# Mutating a minibinder against a Gfo/Idh/MocA family oxidoreductase

The target is a Gfo/Idh/MocA family oxidoreductase from Cytobacillus firmus.

Target sequence: MFPWHIVQLLKCLRIRYNGELGNIKKVELHLQFKQWPREWQQNDWISSREQGGFIREVAPHFIHMIHDVFGELDCVHSFVEYPEDERFCETSFSSLLTLPGGIPVLFNGIAGIGQQEHLSFKVFGDKGTLDMQNWSLLVQSTTENSGEIIKLNEPETSLPAELLKAIRGDKTLLVSFKEGHQVQKVLERILLS

Starting binder: RSEFEIFDDAGRKVAEADTEEEAQRAVARALLELLERRGDASAFFPVRVRERGKRYPFFVFVN

Co-folded model of the target and the binder:
Amino acid sequence: MFPWHIVQLLKCLRIRYNGELGNIKKVELHLQFKQWPREWQQNDWISSREQGGFIREVAPHFIHMIHDVFGELDCVHSFVEYPEDERFCETSFSSLLTLPGGIPVLFNGIAGIGQQEHLSFKVFGDKGTLDMQNWSLLVQSTTENSGEIIKLNEPETSLPAELLKAIRGDKTLLVSFKEGHQVQKVLERILLS
Amino acid sequence: RSEFEIFDDAGRKVAEADTEEEAQRAVARALLELLERRGDASAFFPVRVRERGKRYPFFVFVN
Repeated sequence: MFPWHIVQLLKCLRIRYNGELGNIKKVELHLQFKQWPREWQQNDWISSREQGGFIREVAPHFIHMIHDVFGELDCVHSFVEYPEDERFCETSFSSLLTLPGGIPVLFNGIAGIGQQEHLSFKVFGDKGTLDMQNWSLLVQSTTENSGEIIKLNEPETSLPAELLKAIRGDKTLLVSFKEGHQVQKVLERILLS
Repeated sequence: RSEFEIFDDAGRKVAEADTEEEAQRAVARALLELLERRGDASAFFPVRVRERGKRYPFFVFVN
């Protein structure tokens, strides 16, 4: 289930970050798409270079999560690959970023490959590793355990309910414009490198 | 003109706003309308926001 689960994943990350992972050593994001746009994402602008691509559509969720838990990312270097047809969005990218304290972050993505879609967000700590796979599977590993599935609770709210709160001017769990601007700065650094 | 322009999932302008607060409310209305038409926002593309003076689209996270 695409982006609504991210609220529950963020709650889990906050809880686990506070000691179970130890000192954070590295963060990695891997985005692997059989095809882009996906079969269920049929829209001309989604494939366009100017407005589309999986960097703009998928990476922001993870950048926001990183900013919320770890602090603001700084893009050090980025390689983005494009097809010859200038109308179409990226086919792959690799970016090196840093968090406060010099913690390295690697983003890596590719589309049009011979595999099923796979998304992985990993946080490597000296006491444990947390791996979020495919939006919904959360696995925690230690030196004594090669993987424990962490159960995600059902959300206590719904997307329509949060949208109504936003319309009324009430407090909402939705990402704010200020938070979105900070994410957009990182995206622009990745895409313009 | 307007500081913000809000576009639906088909790329059509559906609102304008002069402040971030107004823009956020307009985005929320556009997303709610899309949910009502489609029934499942997890399959929808995000609503887009263009901010005056920016070259790249700004988009809204749906959490």

All structures and effects described here are predictions from computer models, and none has been checked by experiment.

## Trial 1

Three binder residues change: Ala28 to Val, Arg48 to Asp and Phe58 to Gln. Helical Ala28 touches the target's Leu163 and Ile167, while on the strands Arg48 forms a salt bridge with target Glu57 and Phe58 contacts target Phe177, His181 and Gln184.

Predicted binding is much weaker, and no reliable pose emerges. Charge reversal, a lost aromatic ring or added bulk could each be responsible.

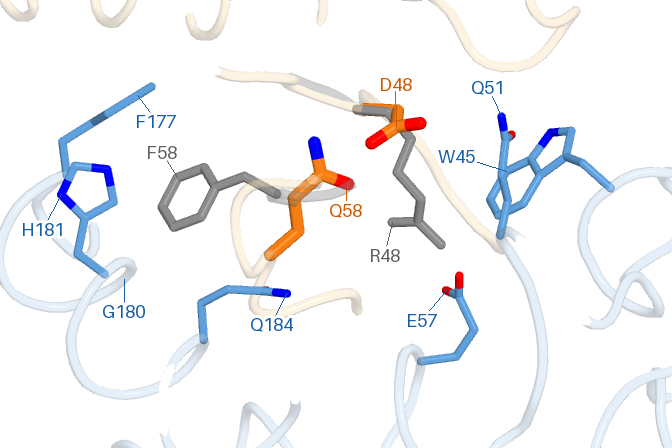
Phe58 to Gln and Arg48 to Asp, overlaid on the parent's pose near target Phe177 and Glu57, with old side chains gray, new ones orange and target residues blue. Throughout, dashed lines are the polar contacts of just the one model drawn; the description keeps to bonds found in a majority of the models.

## Trial 2

This trial combines Glu20 to Lys, Arg25 to Glu and Phe59 to Tyr. The first two residues touch target Phe177 and Ile167 respectively, and Phe59 grazes target Arg56, Pro60 and Gln184.

Predicted affinity is lower. Both helix contacts persist and Tyr59 rests on target Arg56, but binder Asp9 loses its hydrogen bond to target Trp45. The charge reversals may matter, though neither is isolated.

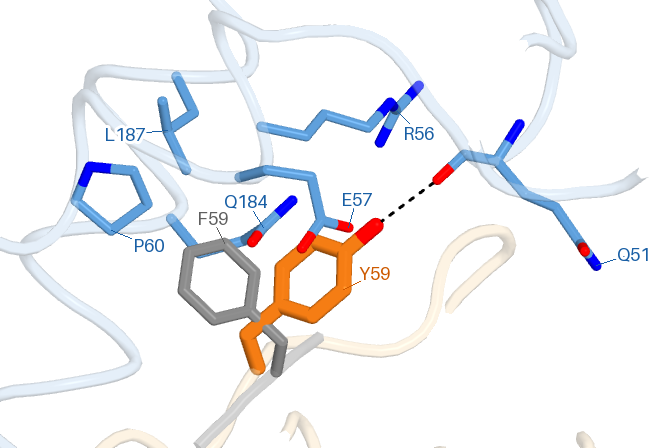
Phe59 to Tyr near target Arg56, Pro60 and Gln184.

## Trial 3

The mutations are Arg25 to Gln, in the first helix beside target Ile167, and Tyr56 to Glu, in a loop touching target Glu188 and Leu192.

Predicted binding is much stronger, and this design becomes the parent. Gln25 hydrogen-bonds to the backbone of Ile167, while Glu56 keeps the Glu188 contact. Binder Phe61 also pairs backbone to backbone with target Val175. These polar anchors may seat the binder better, but the credit belongs to both mutations together.

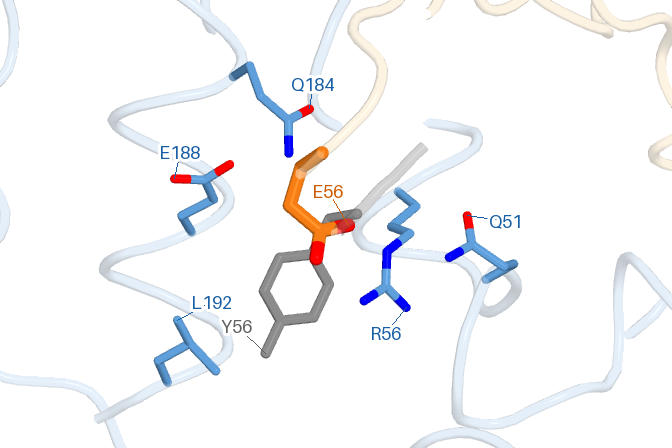
Tyr56 to Glu near target Glu188 and Leu192.

## Trial 4

Phe59 to Pro alters a residue in the binder's last strand, now lying against target Arg56, Pro60 and Leu187.

The variant is superior by the score and takes over as parent. Pro59 contacts target Pro60, Val183 and Gln184, binder Val27 reaches target Leu174, and binder Asn63 pairs with the backbone of target Leu173. A compact, rigid ring probably helps the end of the chain settle.

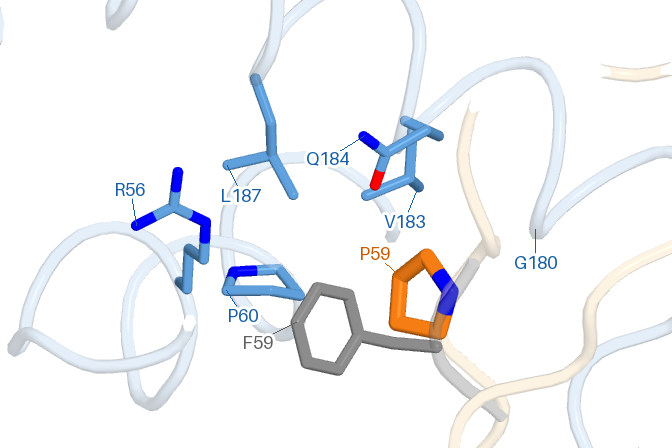
Phe59 to Pro near target Pro60, Val183 and Gln184.

## Trial 5

Glu20 to Arg reverses the charge of a helix residue that leans on target Phe177.

The predicted effect is strongly negative. Arg20 still touches Phe177, but binder Val27 leaves target Leu174, and binder Ala41 and Phe45 leave target Trp40. Repulsion from the target's nearby Lys178 is one possible cause.

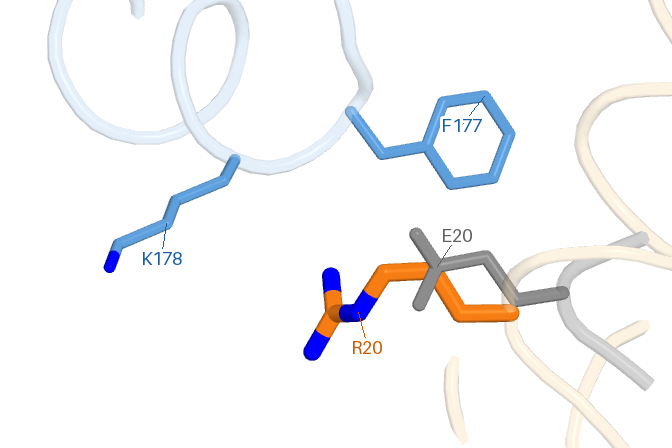
Glu20 to Arg beside target Phe177 and Lys178.

## Trial 6

One turn along the helix, Gln24 also touches target Phe177. The mutation is Gln24 to Phe.

Predicted affinity is far lower. The ring adds contacts with target Ala166, Thr172 and Leu174, yet binder Val27 loses Leu174 and binder Pro59 loses target Val183. The bulkier residue seems to win its contacts at the expense of the surrounding fit.

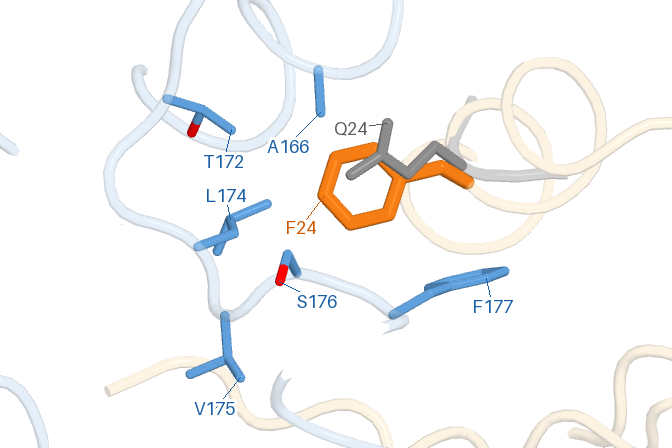
Gln24 to Phe among target Ala166, Thr172, Leu174 and Phe177.

## Trial 7

Asp9 to Glu accompanies Asn63 to Ser. Loop residue Asp9 only skims target Asn43, Trp45 and Ile46, whereas terminal Asn63 hydrogen-bonds to target His61 and His64.

This pair is inferior by the score. Glu9 remains peripheral, and Ser63 keeps the His64 bond and the backbone pairing with target Leu173 but loses His61. Shortening the terminal side chain is a plausible, unisolated cause.

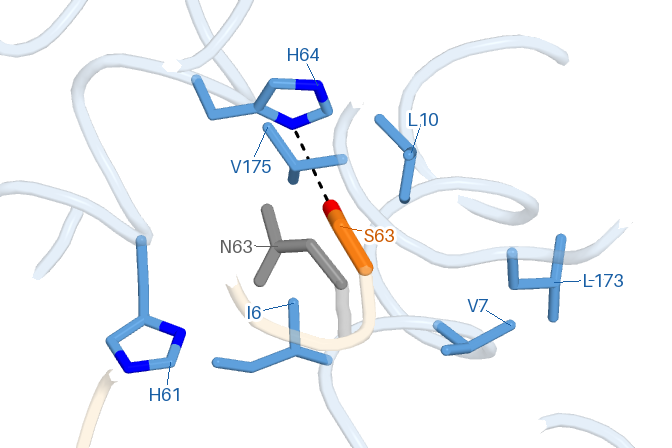
Asn63 to Ser near target His61, His64 and Leu173.

## Trial 8

Phe44 to Trp enlarges a residue in the binder's second helix that contacts target Pro3 and Trp135.

Predicted binding is essentially unchanged, so the parent stays. Trp44 gives up Trp135 while reaching target Phe2, Ile6 and His61, and binder Ala28 loses target Ala166. The gains and losses may simply cancel.

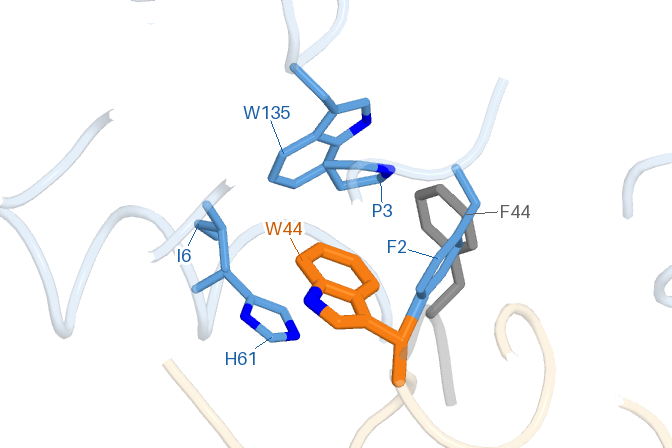
Phe44 to Trp near target Phe2, Pro3, His61 and Trp135, with the parent overlaid on the new pose.

## Trial 9

The mutations are Arg29 to His, on the helix next to target Ile167, and Phe61 to Ile, in the tail against target Pro60, His61, His64 and Val175.

The predicted effect is negative. His29 retains Ile167, and Ile61 trades His61 for target Val183, which binder Pro59 no longer touches. A branched side chain may suit this histidine-lined site less than a flat ring, although His29 could contribute.

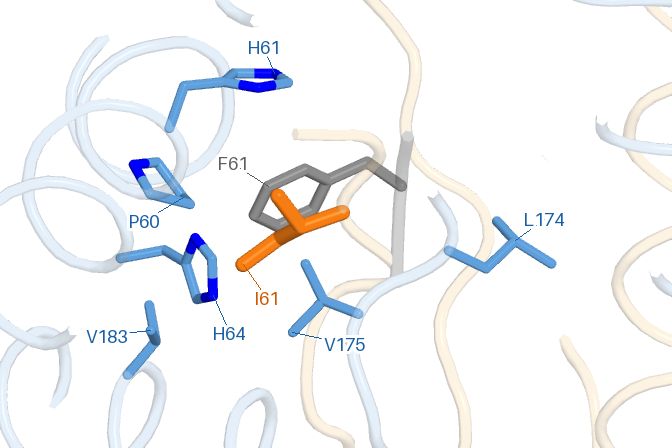
Phe61 to Ile near target Pro60, His61, His64 and Val183.

## Trial 10

Glu20 to Ala trims the acidic side chain beside target Phe177 to a methyl group.

Predicted binding is far weaker. Ala20 still touches Phe177, but the binder shifts, its Val27 and Ala28 losing target Leu174 and Leu163 respectively. Since both Ala and Arg fare poorly, the negative charge near target Lys178 may itself be useful.

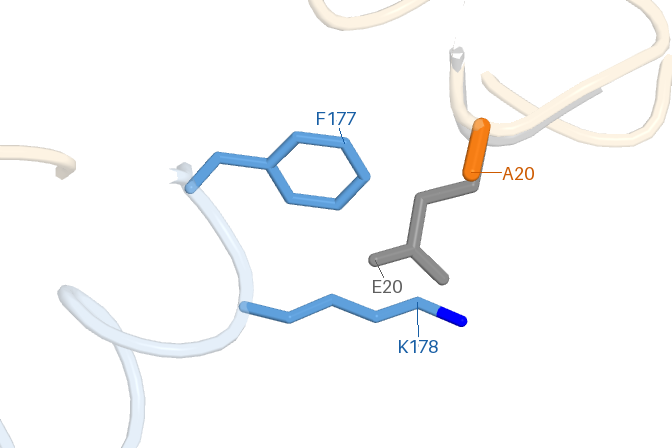
Glu20 to Ala beside target Phe177 and Lys178, with the parent overlaid on the new pose.

## Trial 11

Val27 to Thr and Val49 to Ser each introduce a hydroxyl. Both valines touch target Phe177, from helix and strand respectively, and Val27 also meets target Leu174.

By the score, the variant is markedly inferior. Thr27 keeps only Phe177, Ser49 has no stable contact, and the pose moves. This hydrophobic patch probably offers the hydroxyls little to bond with.

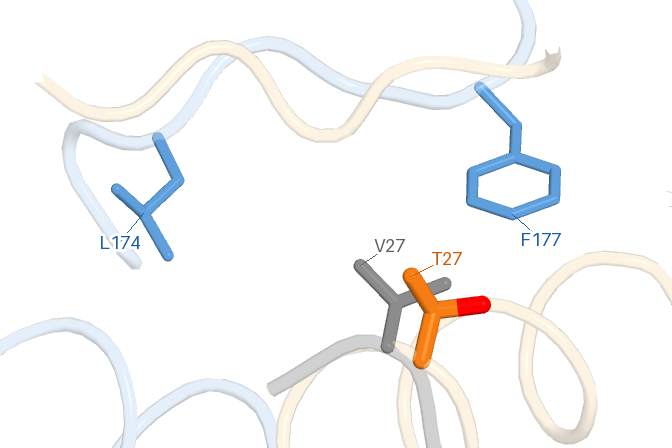
Val27 to Thr beside target Leu174 and Phe177.

## Trial 12

Phe61 to Glu puts an acid in place of the ring that sits among target Pro60, His61, His64 and Val175.

Predicted affinity is much lower. Glu61 merely brushes His61, its backbone pairing with Val175 disappears, and the binder shifts. The site appears to need nonpolar bulk, which Ile partly supplies and Glu does not.

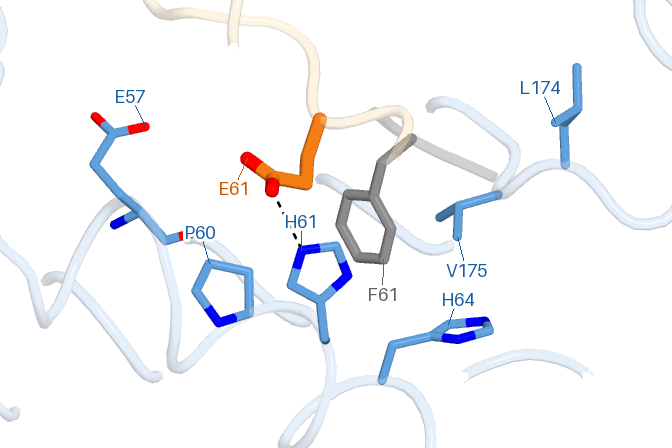
Phe61 to Glu near target Pro60, His61, His64 and Val175.

## Trial 13

This trial makes Asp9 to Glu, Arg48 to Lys and Phe58 to Met. Asp9 lies at the interface's edge, Arg48 bonds to target Glu57 and the backbone of target Arg56, and Phe58 covers target Phe177, Gly180, His181 and Gln184.

The predicted effect is negative and large. Glu9 stays marginal, Lys48 preserves the salt bridge without the backbone bond, and Met58 loses Gln184. Preserving charge and hydrophobicity apparently is not enough, though the individual effects are unknown.

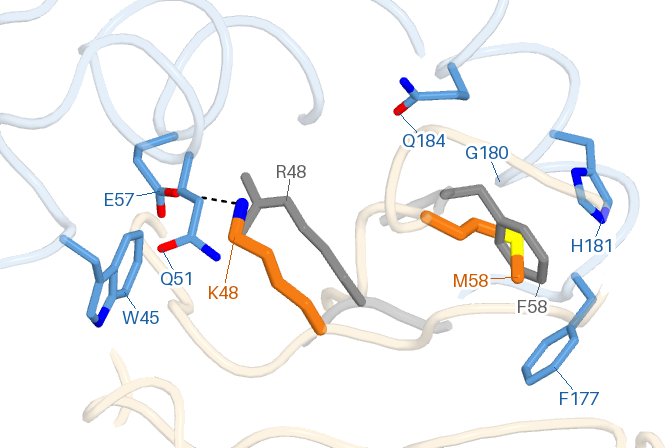
Phe58 to Met and Arg48 to Lys near target Phe177, Gln184 and Glu57.

## Trial 14

Ala28 to Met lengthens a small helix residue facing target Leu163, Ala166 and Ile167.

The model predicts much weaker binding. Met28 touches the same residues, but the binder moves and loses contacts with target Leu174, Trp40 and Pro3. The helices probably sit too close for a larger side chain, which would also fit the Val28 variant in trial 1.

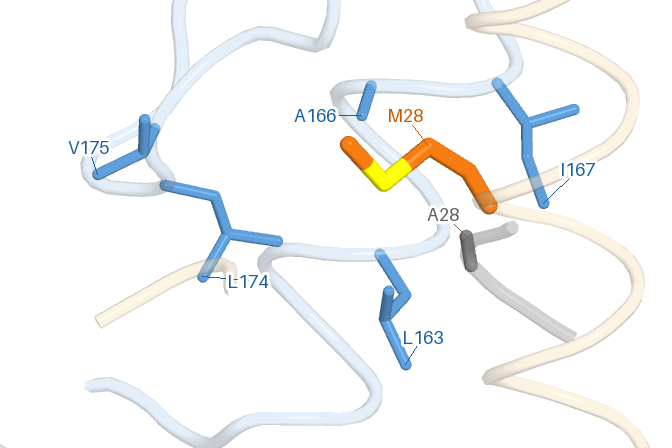
Ala28 to Met against target Leu163, Ala166 and Ile167.

## Trial 15

Gly11 to Met is paired with Asn63 to Gly. Loop residue Gly11 hardly reaches target Trp45, while Asn63 bonds to target His61 and His64.

Predicted affinity is lower than the parent's. Met11 gains contacts with target Trp45 and Gln51, but Gly63 retains only the backbone pairing with target Leu173. As in trial 7, lost histidine bonds are a likely but unproven cause.

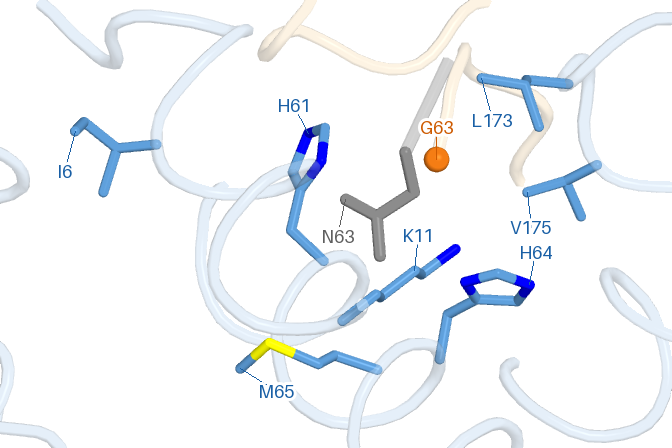
Asn63 to Gly near target His61, His64 and Leu173.

## Trial 16

The mutations are Ser42 to Ala, Phe44 to Leu and Lys54 to Arg. In the second helix, Ser42 has no lasting target contact and Phe44 touches target Pro3 and Trp135. Loop residue Lys54 rests on target His181.

Predicted binding is stronger, and all three carry forward into a new parent. Ala42 grazes target Leu159, Leu44 contacts target Trp40 and Trp135, and Arg54 keeps His181. Binder Arg38 and Arg48 gain hydrogen bonds to target Trp40 and Gln51 respectively. The short helix may fit better, but no single mutation can be credited.

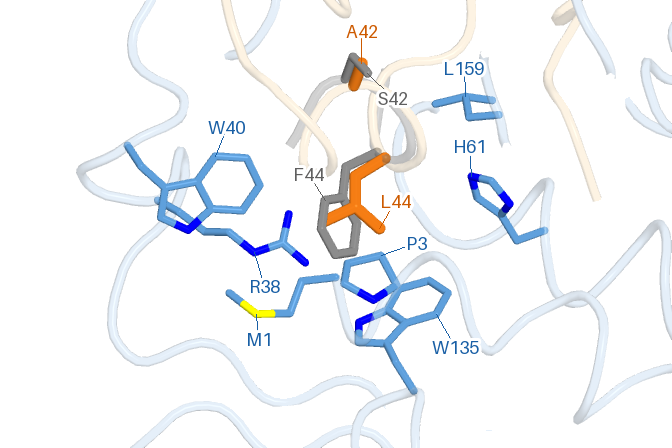
Phe44 to Leu and Ser42 to Ala near target Trp40, Trp135 and Leu159.

## Trial 17

Arg29 to Gln removes the charge from a helix residue touching target Ile167.

Predicted affinity is about the same, and the parent is retained. Gln29 only just reaches Ile167, suggesting that this contact contributes little.

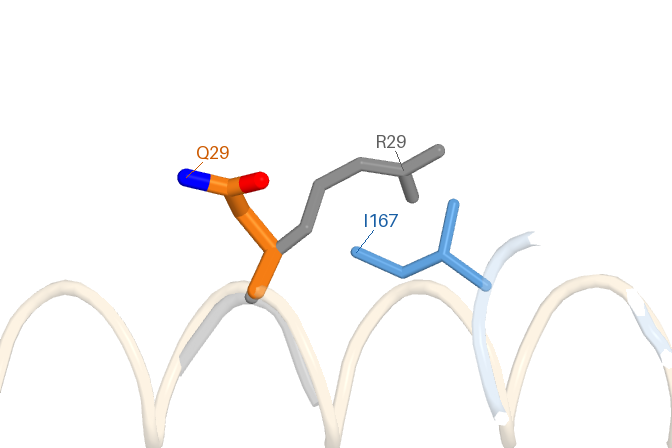
Arg29 to Gln beside target Ile167.

## What the target wants from a binder

The best design comes from trial 16 and carries Gln25, Ala42, Leu44, Arg54, Glu56 and Pro59. Its modelled interface is confident, and its predicted binding is much stronger than the starting binder's.

Final binder: RSEFEIFDDAGRKVAEADTEEEAQQAVARALLELLERRGDAAALFPVRVRERGRREPFPVFVN

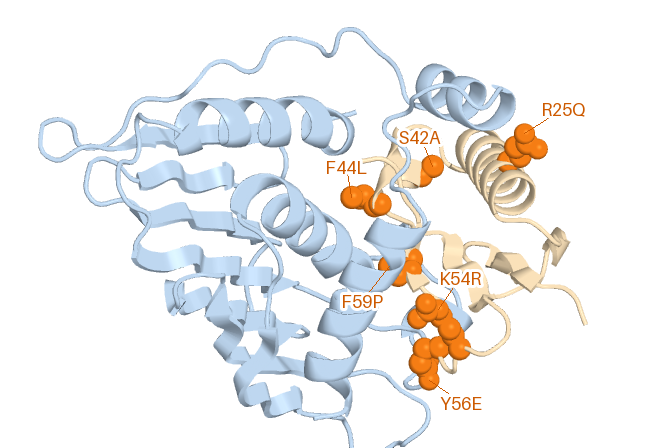
The final complex, with the target pale blue, the binder pale orange and side chains that differ from the start as orange spheres.

The predictions favor a close nonpolar fit along target Leu163, Ile167, Leu174 and Phe177, supplied by the binder's small Ala28, Val27 and Val49, and aromatic Phe58. In the binder's last strand and tail, they favor Pro59 against target Pro60 and Val183, Phe61 among the target's histidines, and backbone pairing with target Leu173 and Val175.

Around this core, the models prefer an acid at binder position 20, Gln25 bonding to the backbone of target Ile167, Arg48 opposite target Glu57, and Asn63 bonding to target His61 and His64. Evidence for the last three, and for Val27, Val49 and Phe58, comes from combined mutations. Binder positions 29 and 44 tolerate some variation.

The predictions argue against added bulk at binder positions 24 and 28, Arg or Ala at 20, and polar substitutes for the nonpolar anchors. Extra contacts at one residue offer little if the rest of the binder loses its fit.